Researcher: The surface this minibinder covers on a universal stress protein includes an exposed strand edge, the helix beside it and the N-terminus.

The target is: MFKKILIPTDGSTLSAQAANKGVSFARQIGAEVVALHVTQPFAATVGFDGMAAAYAITDEDYEKNASLQSQKYLQAVLDRAETAGVKATSRSISNFNVADAVATAALEEGCDLIFIGSHGRSGLSRLLLGSVTAKVLNLAPCAVLVYRVKDAT

The starting binder is: MSKFLVIIKIEIFDDYIIPTLYVKDLNSGESFTFIKEAPKEEMPERLKMIFKLKDILIRLLEEN

Backbone model:
């Protein structure tokens, strides 16, 4: 069915729940997983409110903390995959455009499926997707499977 | 008892198709949406895959 599944994560609780479903899916079909995290470049944070300058944050300190946080999120997915007996690798990408990074990573890693969690929010249509997920659907070089985690209503 | 909503939509164009599978657990509100563009001549193979995928997704929703 599918052989290699890209699973993006943003470190949120909902993203972690979605990644667990993605790993379970991979197990059932005998696929391997590539976990992906997309970080924001430091330049994206410099002018947002001046707080970075107020805390005397350097480019080097920001990149170190971003790298450590990214590794933590990816390791959580890798740990879940190991417990399930699913072969998994991880990748971290710094990119301002999350959907573009997801689509590019799927192509570069040879994934034949992108597995994305999305919010099932009240007031959205049944076909609704988050803006990143909608852009991934337009850009994807392969099949896309979207999982919606239950929210209130 | 668990209830599921399953929708299979196939958009057909000159040279390609866009099949969509939607599966929702009506008890939990969790759902899956699958989309893959394919060449039109691959429609029989894609339909077989979609029915197999439907069964896998229902099992995953039942695991909660």
């Amino acid at each position: 069915m599918f052989k290699k599944i890209l699973i993006p994560t943003d470190g949120s609780t909902l993203s972690a729940q979605a990644a667990n479903k993605g790993v379970s899916f991979a197990r059932q079909i005998g696929a391997e997983v590539v976990a992906l995290h997309v970080t924001q470049p430091f330049a994206a944070t410099v002018g947002f409110d001046g707080m970075a300058a107020a805390y005397a944050i350097t480019d080097e300190d920001y990149e170190k903390n971003a790298s450590l946080q990214s590794q933590k999120y990816l390791q959580a997915v890798l740990d879940r995959a190991e417990t399930a007996g699913v072969k998994a690798t991880s990748r971290s990408i710094s990119n301002f455009n999350v959907a573009d990074a997801v689509a590019t990573a799927a192509l570069e890693e040879g994934c034949d499926l992108i597995f994305i969690g999305s919010h099932g929010r009240s007031g959205l249509s049944r076909l609704l997707l988050g803006s990143v997920t909608a852009k991934v659907l337009n850009l994807a070089p392969c099949a896309v499977l979207v999982y919606r985690v239950k929210d209130a209503t | 008892m668990s209830k599921f909503l399953v929708i299979i939509k196939i958009e057909i164009f000159d040279d390609y198709i866009i099949p969509t599978l939607y599966v929702k657990d009506l008890n939990s509100g969790e759902s899956f949406t699958f989309i893959k563009e394919a060449p039109k001549e691959e429609m029989p193979e894609r339909l077989k895959m979609i029915f197999k995928l439907k069964d896998i997704l229902i099992r995953l929703l039942e695991e909660n």

How do they meet?

Modeller: The binder's third strand pairs with target residues Val144 to Arg148, while its helix lies across the target's Met1, Phe25 and Gln28. All structures and binding effects here come from calculation, not experiment. Each mutant is compared with the parent sequence, the best design so far.

Researcher: What do L53Y in the binder's helix and N64T at its end do?

Modeller: Computed binding goes down. Leu53 rests on the target's Met1 and Phe25, whereas Tyr53 trades Met1 for Phe2, and the binder's Met49 and Ile56 also lose Met1. Thr64 adds a hydrogen bond to target Lys21. The bulkier ring may disturb the packing, but the edits aren't separated.

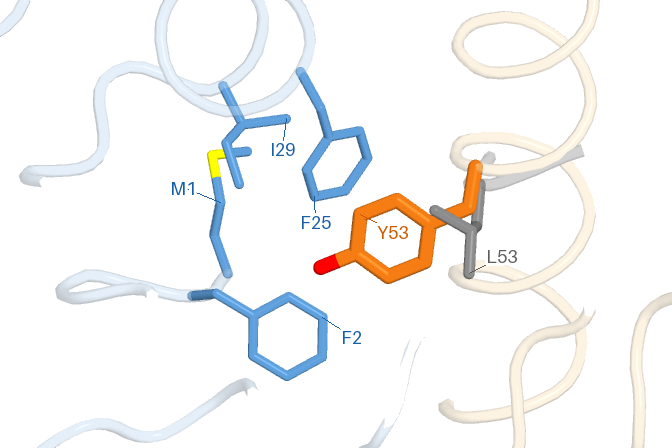
L53Y is shown near target Met1, Phe2 and Phe25, with the old side chain gray, the new one orange and target residues blue. In every panel, a dashed line is a polar contact in that particular model; the text goes by what most predictions agree on, which may be fewer bonds.

Researcher: And T33I, on the pairing strand?

Modeller: It is predicted to be harmless, with no clear gain. Isoleucine, beta-branched like threonine, keeps the backbone hydrogen bond to target Val146 and adds packing against Arg148. The parent sequence stays.

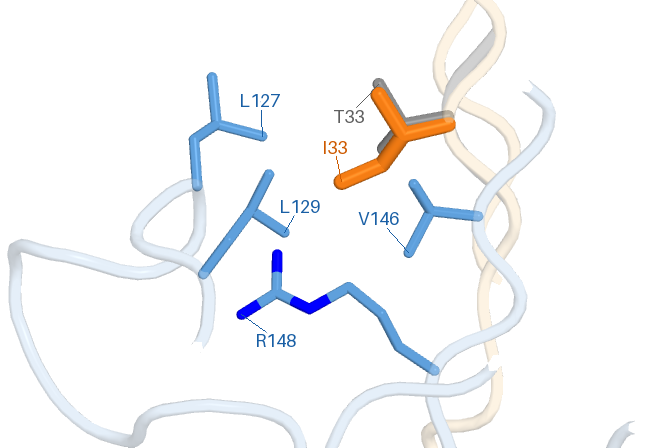
T33I is shown with target Leu127, Val146 and Arg148.

Researcher: What about E30Q on that strand with E63D in the helix?

Modeller: Predicted binding is about the same. Gln30 loses the salt bridge to target Lys21, but still hydrogen-bonds to Tyr147 and now touches Val149. The shorter Asp63 gives up Glu63's bonds to target Arg27 and Gln28. Exposed polar links may be worth little when water competes for them.

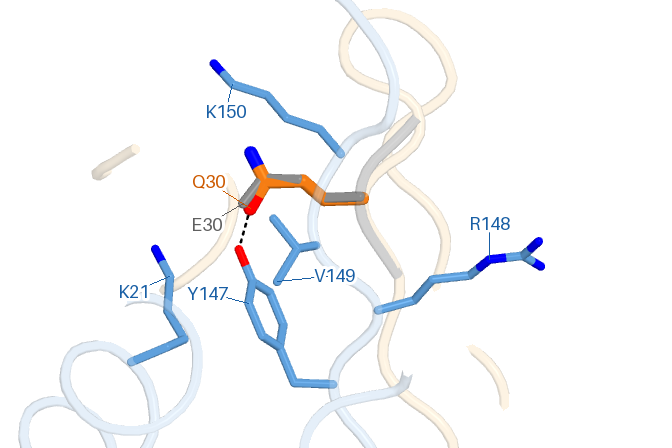
E30Q is shown with target Lys21, Tyr147 and Val149.

Researcher: Does K24E, a charge reversal on the second strand, matter?

Modeller: The calculation is indifferent. Neither side chain holds a steady contact with the target, and new contacts elsewhere, such as binder Tyr22 against target Leu127, bring no net benefit.

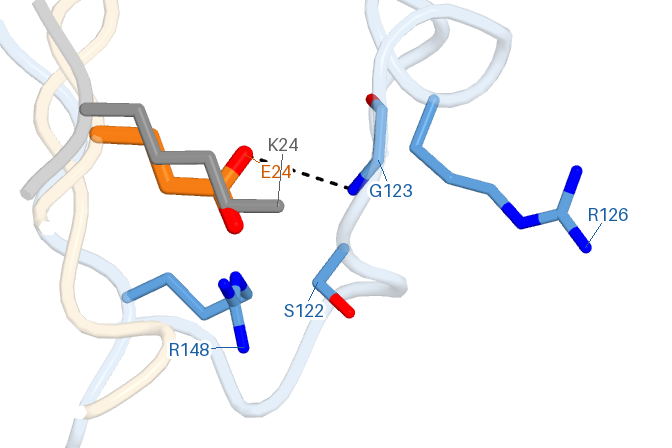
K24E is shown with target Arg126 and Arg148.

Researcher: How about F32W on the pairing strand and I56V in the helix?

Modeller: Computed binding drops sharply. Trp32 keeps Phe32's target partners, Phe115, Leu145 and Tyr147, and also reaches Lys21, whose hydrogen bond to the binder's Leu60 backbone disappears. The smaller Val56 loses target Met1. Crowding at one site or a gap at the other could be responsible.

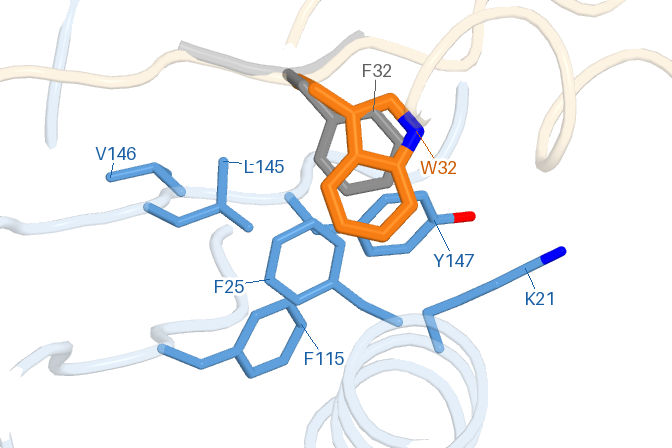
F32W is shown with target Lys21, Phe115, Leu145 and Tyr147.

Researcher: What happens with K24Y and, in the helix, R59H?

Modeller: Together they are predicted to be neutral. Tyr24 only grazes target Arg148, and His59, like the arginine before it, just brushes target Gln28. Both sit at the margin of the interface.

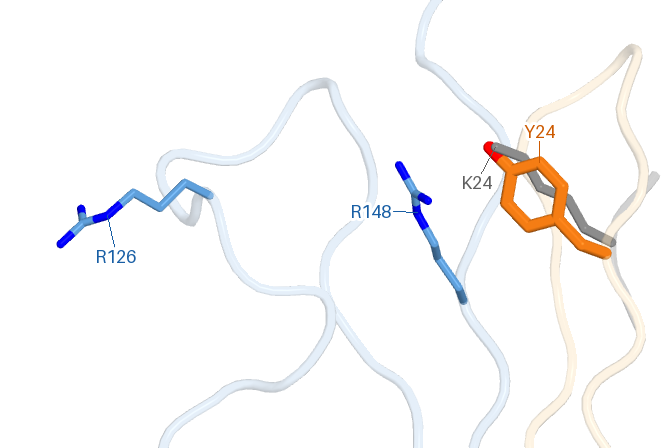
K24Y is shown with target Arg126 and Arg148.

Researcher: And E30D with F32Q, both on the pairing strand?

Modeller: The calculation strongly disfavors them and finds no reliable placement for the binder. Plausibly, polar glutamine can't replace a ring nestled among the target's Phe115, Leu145 and Tyr147, though shortening Glu30 may contribute.

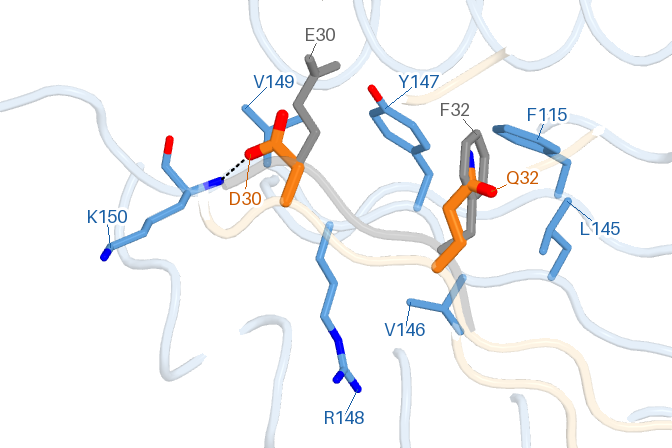
E30D and F32Q are shown with target Phe115, Leu145 and Tyr147.

Researcher: What of G29A and S31P, near the start of that strand?

Modeller: They are predicted to be very harmful, leaving the binder's position uncertain. Ser31 pairs through its backbone with target Arg148, and proline, lacking an amide hydrogen, suits strand pairing poorly. Gly29 hardly meets target Lys150, but alanine could strain the backbone there.

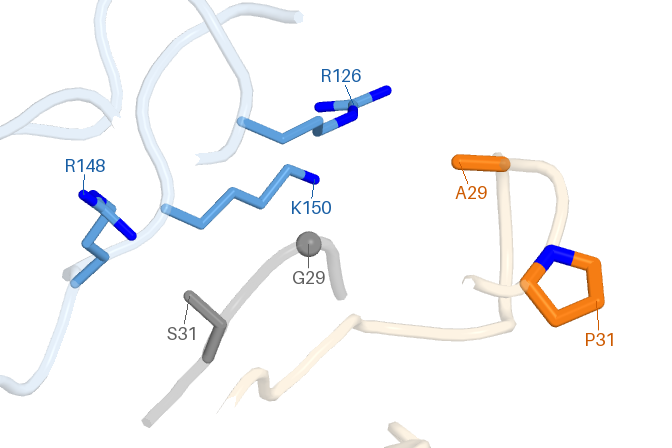
S31P and G29A, laid onto the parent's pose, are shown with target Arg148 and Lys150.

Researcher: What does L53R do alone?

Modeller: Predicted binding is much weaker. Arg53 touches target Phe2 in place of Met1 and Phe25, and binder Ile56 loses Met1 too. A long, charged side chain seems a poor match for this nonpolar patch.

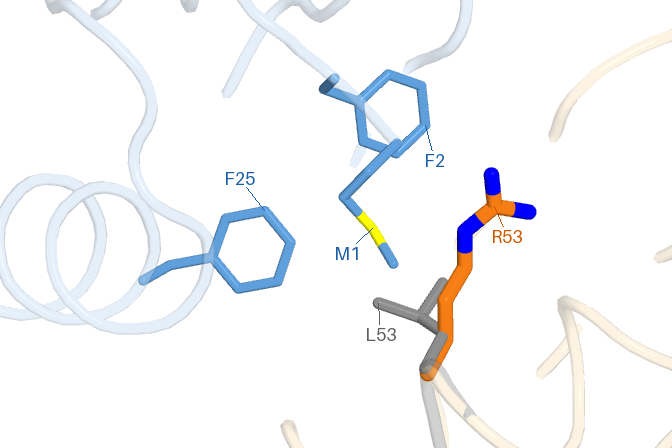
L53R is shown with target Met1, Phe2 and Phe25.

Researcher: And L53T with L57Y, a helical turn apart?

Modeller: Computed binding falls steeply, and no dependable complex emerges. Both leucines lie against target Phe25, with Leu57 also reaching Leu145. Threonine may leave a hole, or tyrosine may overfill the space.

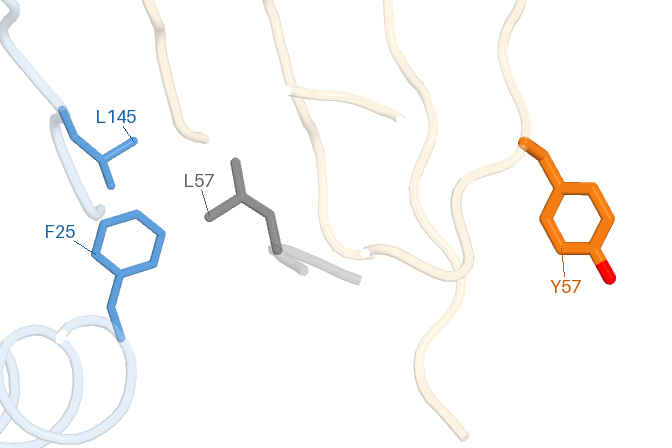
L57Y, laid onto the parent's pose, is shown with target Phe25 and Leu145.

Researcher: What about E63D by itself?

Modeller: It is predicted to be harmless. Aspartate loses the salt bridge to target Arg27 and only skims Gln28, so those links appear dispensable. The parent sequence is still the starting design.

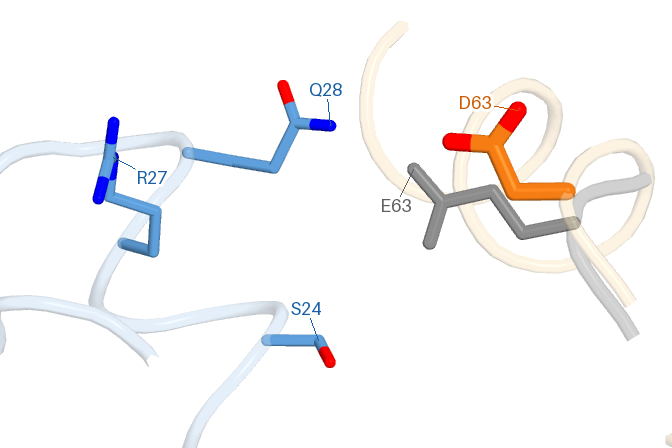
E63D is shown with target Ser24, Arg27 and Gln28.

Researcher: How does L5E, on the first strand, fare with T33I?

Modeller: Computed binding goes up, and this mutant becomes the parent sequence. Leu5 has no steady partner, but Glu5 forms a salt bridge with target Arg126. Ile33 packs against target Leu127 and Arg148, and binder Tyr22 settles against Arg126 and Leu127. Since T33I alone is neutral, Glu5 probably matters, perhaps only in combination with it.

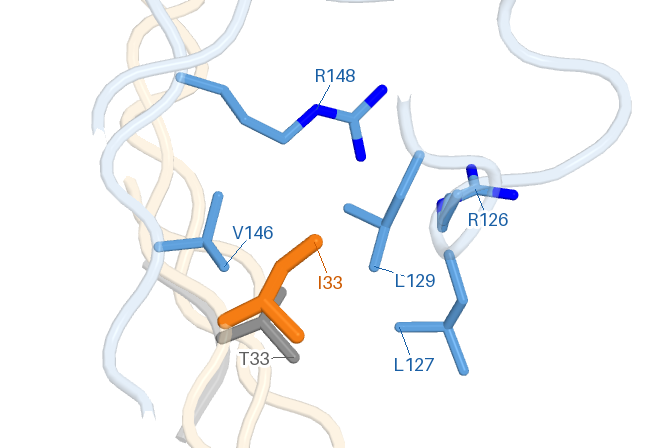
T33I is shown with target Arg126, Leu127, Val146 and Arg148.

Researcher: With that parent, what does L57M do in the helix?

Modeller: It is disfavored by the calculation. Met57 keeps target Leu145 but loses Phe25, and binder Ile56 comes away from target Ile29. Despite new contacts at the target's N-terminus, flexible methionine seems to fill this spot less well than branched leucine.

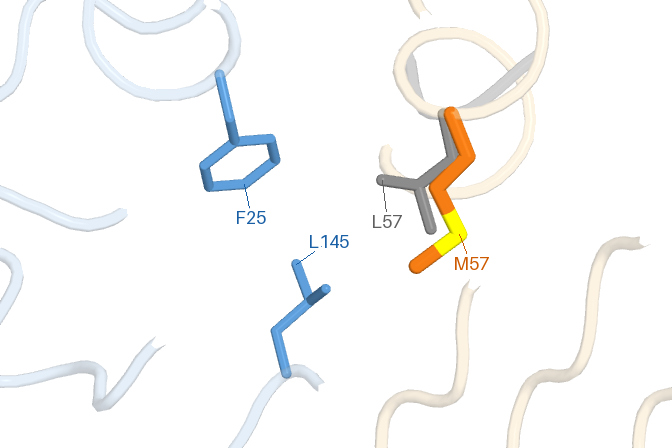
L57M is shown with target Phe25 and Leu145.

Researcher: And F34L, on the pairing strand?

Modeller: Predicted binding hardly changes. Leu34 lets go of target Ala143 but still meets Phe2 and Leu145, so a smaller hydrophobic side chain apparently suffices. The parent sequence keeps Phe34.

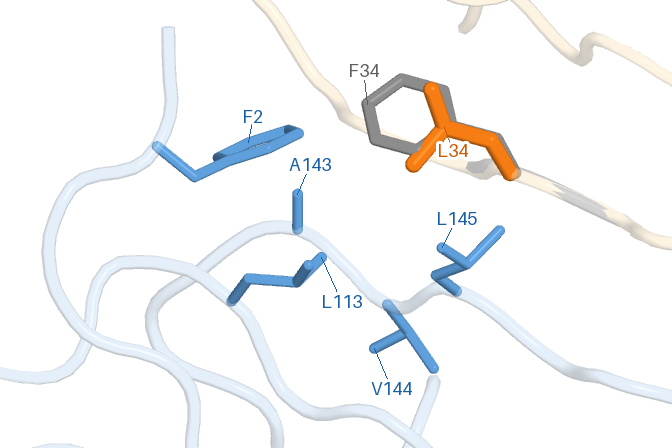
F34L is shown with target Phe2, Ala143 and Leu145.

Researcher: What about I33L together with L53W?

Modeller: The pair is predicted to be severely harmful. Leu33 keeps the backbone bond to target Val146 but loses the packing on Leu127 and Arg148, and binder Ile35 parts from target Leu137. Trp53 swaps target Met1 for Phe2, as tyrosine does. Either change in shape could be to blame.

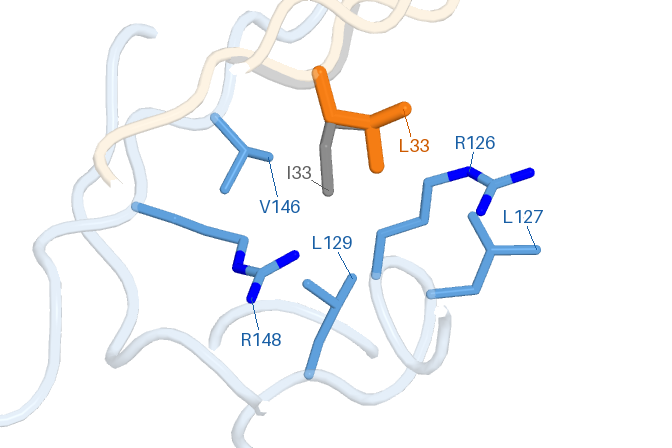
I33L is shown with target Leu127, Val146 and Arg148.

Researcher: And F32M on the strand with L60S in the helix?

Modeller: Predicted binding is weaker. Met32 keeps target Tyr147 and reaches Lys21, but loses Phe115 and Leu145. Ser60 hydrogen-bonds to target Gln28, giving up leucine's packing on Ser24, Phe25 and Gln28. Thinner packing at either site may explain it.

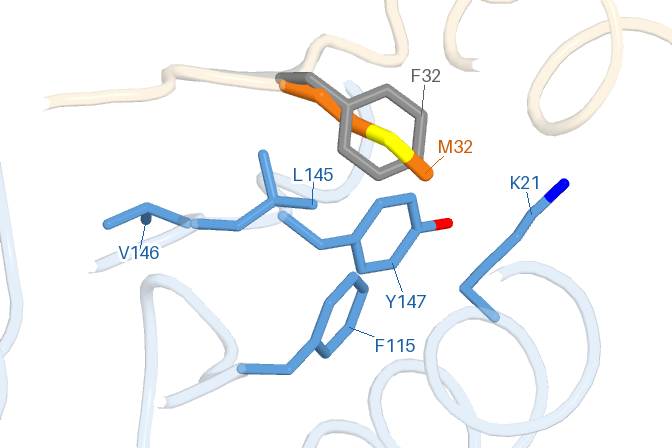
F32M is shown with target Lys21, Phe115, Leu145 and Tyr147.

Researcher: What does L60E do on its own?

Modeller: It is neither favored nor disfavored by the calculation. Glutamate is long enough to lie against target Ser24 and Phe25, and it hydrogen-bonds to Ser24, Gln28 and the Phe25 backbone. Those bonds may offset the loss of leucine's nonpolar bulk.

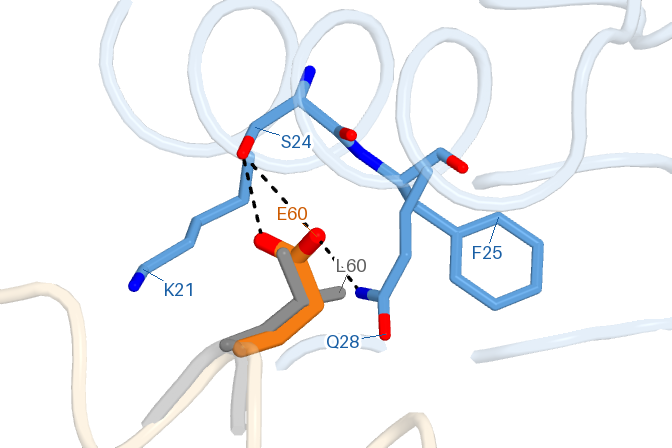
L60E is shown with target Ser24, Phe25 and Gln28.

Researcher: How about D14E, in a loop, with E30N?

Modeller: Computed binding stays level. Position 14 has no lasting target contact either way. Asn30 loses the salt bridge to target Lys21, but holds Tyr147 and hydrogen-bonds to the Lys150 backbone. Once more, the charge at position 30 looks optional.

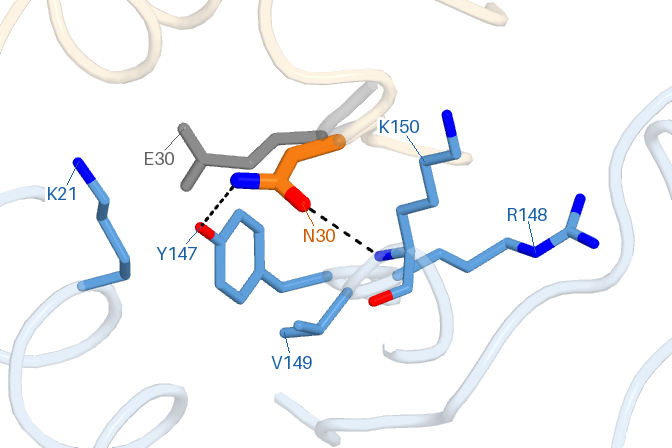
E30N is shown with target Lys21, Tyr147 and Lys150.

Researcher: And K36E, in the loop after the pairing strand?

Modeller: It is predicted to be helpful and is carried forward. Glu36 rests on target Ala143 just as lysine does. Elsewhere, binder Lys52 gains target Met1, while binder Glu30 loses its bridge to target Lys21. These contacts don't clearly explain the gain.

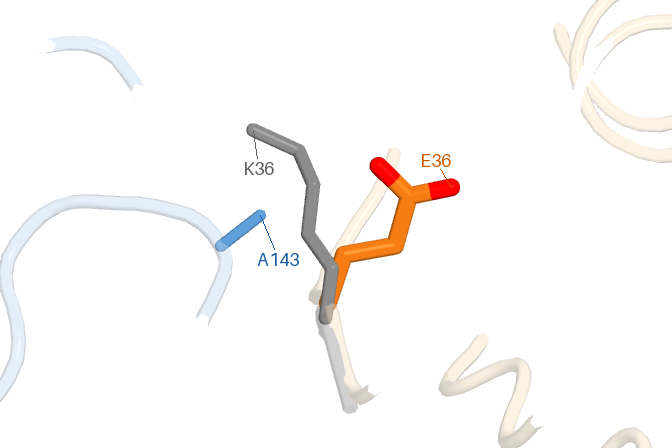
K36E is shown with target Ala143.

Researcher: Which design comes out best overall?

Modeller: The one carrying L5E, T33I and K36E, with a confidently modelled interface and predicted binding far stronger than the start's. Glu5's bridge to target Arg126 isn't among its steady contacts, so that explanation remains tentative.

Its sequence is: MSKFEVIIKIEIFDDYIIPTLYVKDLNSGESFIFIEEAPKEEMPERLKMIFKLKDILIRLLEEN

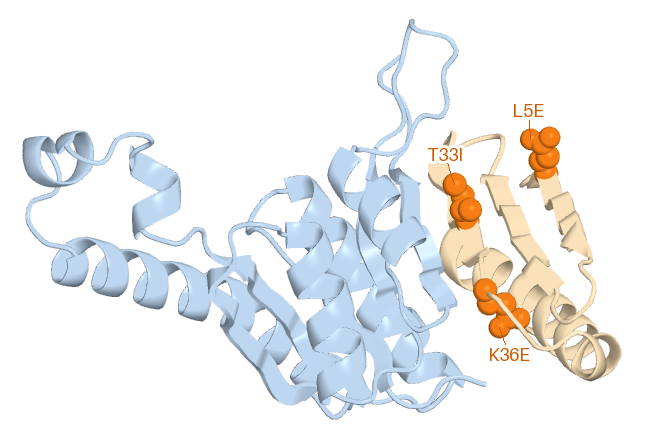
The final complex is shown with the target pale blue, the binder pale orange and side chains differing from the start as orange spheres.

Researcher: So what does this target want from a binder?

Modeller: The predictions favor a strand whose backbone pairs with target Val144, Val146 and Arg148 through binder positions 35, 33 and 31, with hydrophobic packing alongside. On the binder, they favor Phe32 against target Phe115, Leu145 and Tyr147, phenylalanine or leucine at 34, and leucines at 53 and 57 against target Phe25. Glutamate is favored at 36, and at 5 together with Ile33. Binder positions 24, 30, 59 and 63 look tolerant, and 60 accepts leucine or glutamate.

The clearest things to avoid are arginine at 53 and methionine at 57. On the less direct evidence of paired edits, the predictions also argue against proline in the pairing strand, large rings at 53 or 57, and replacing Phe32.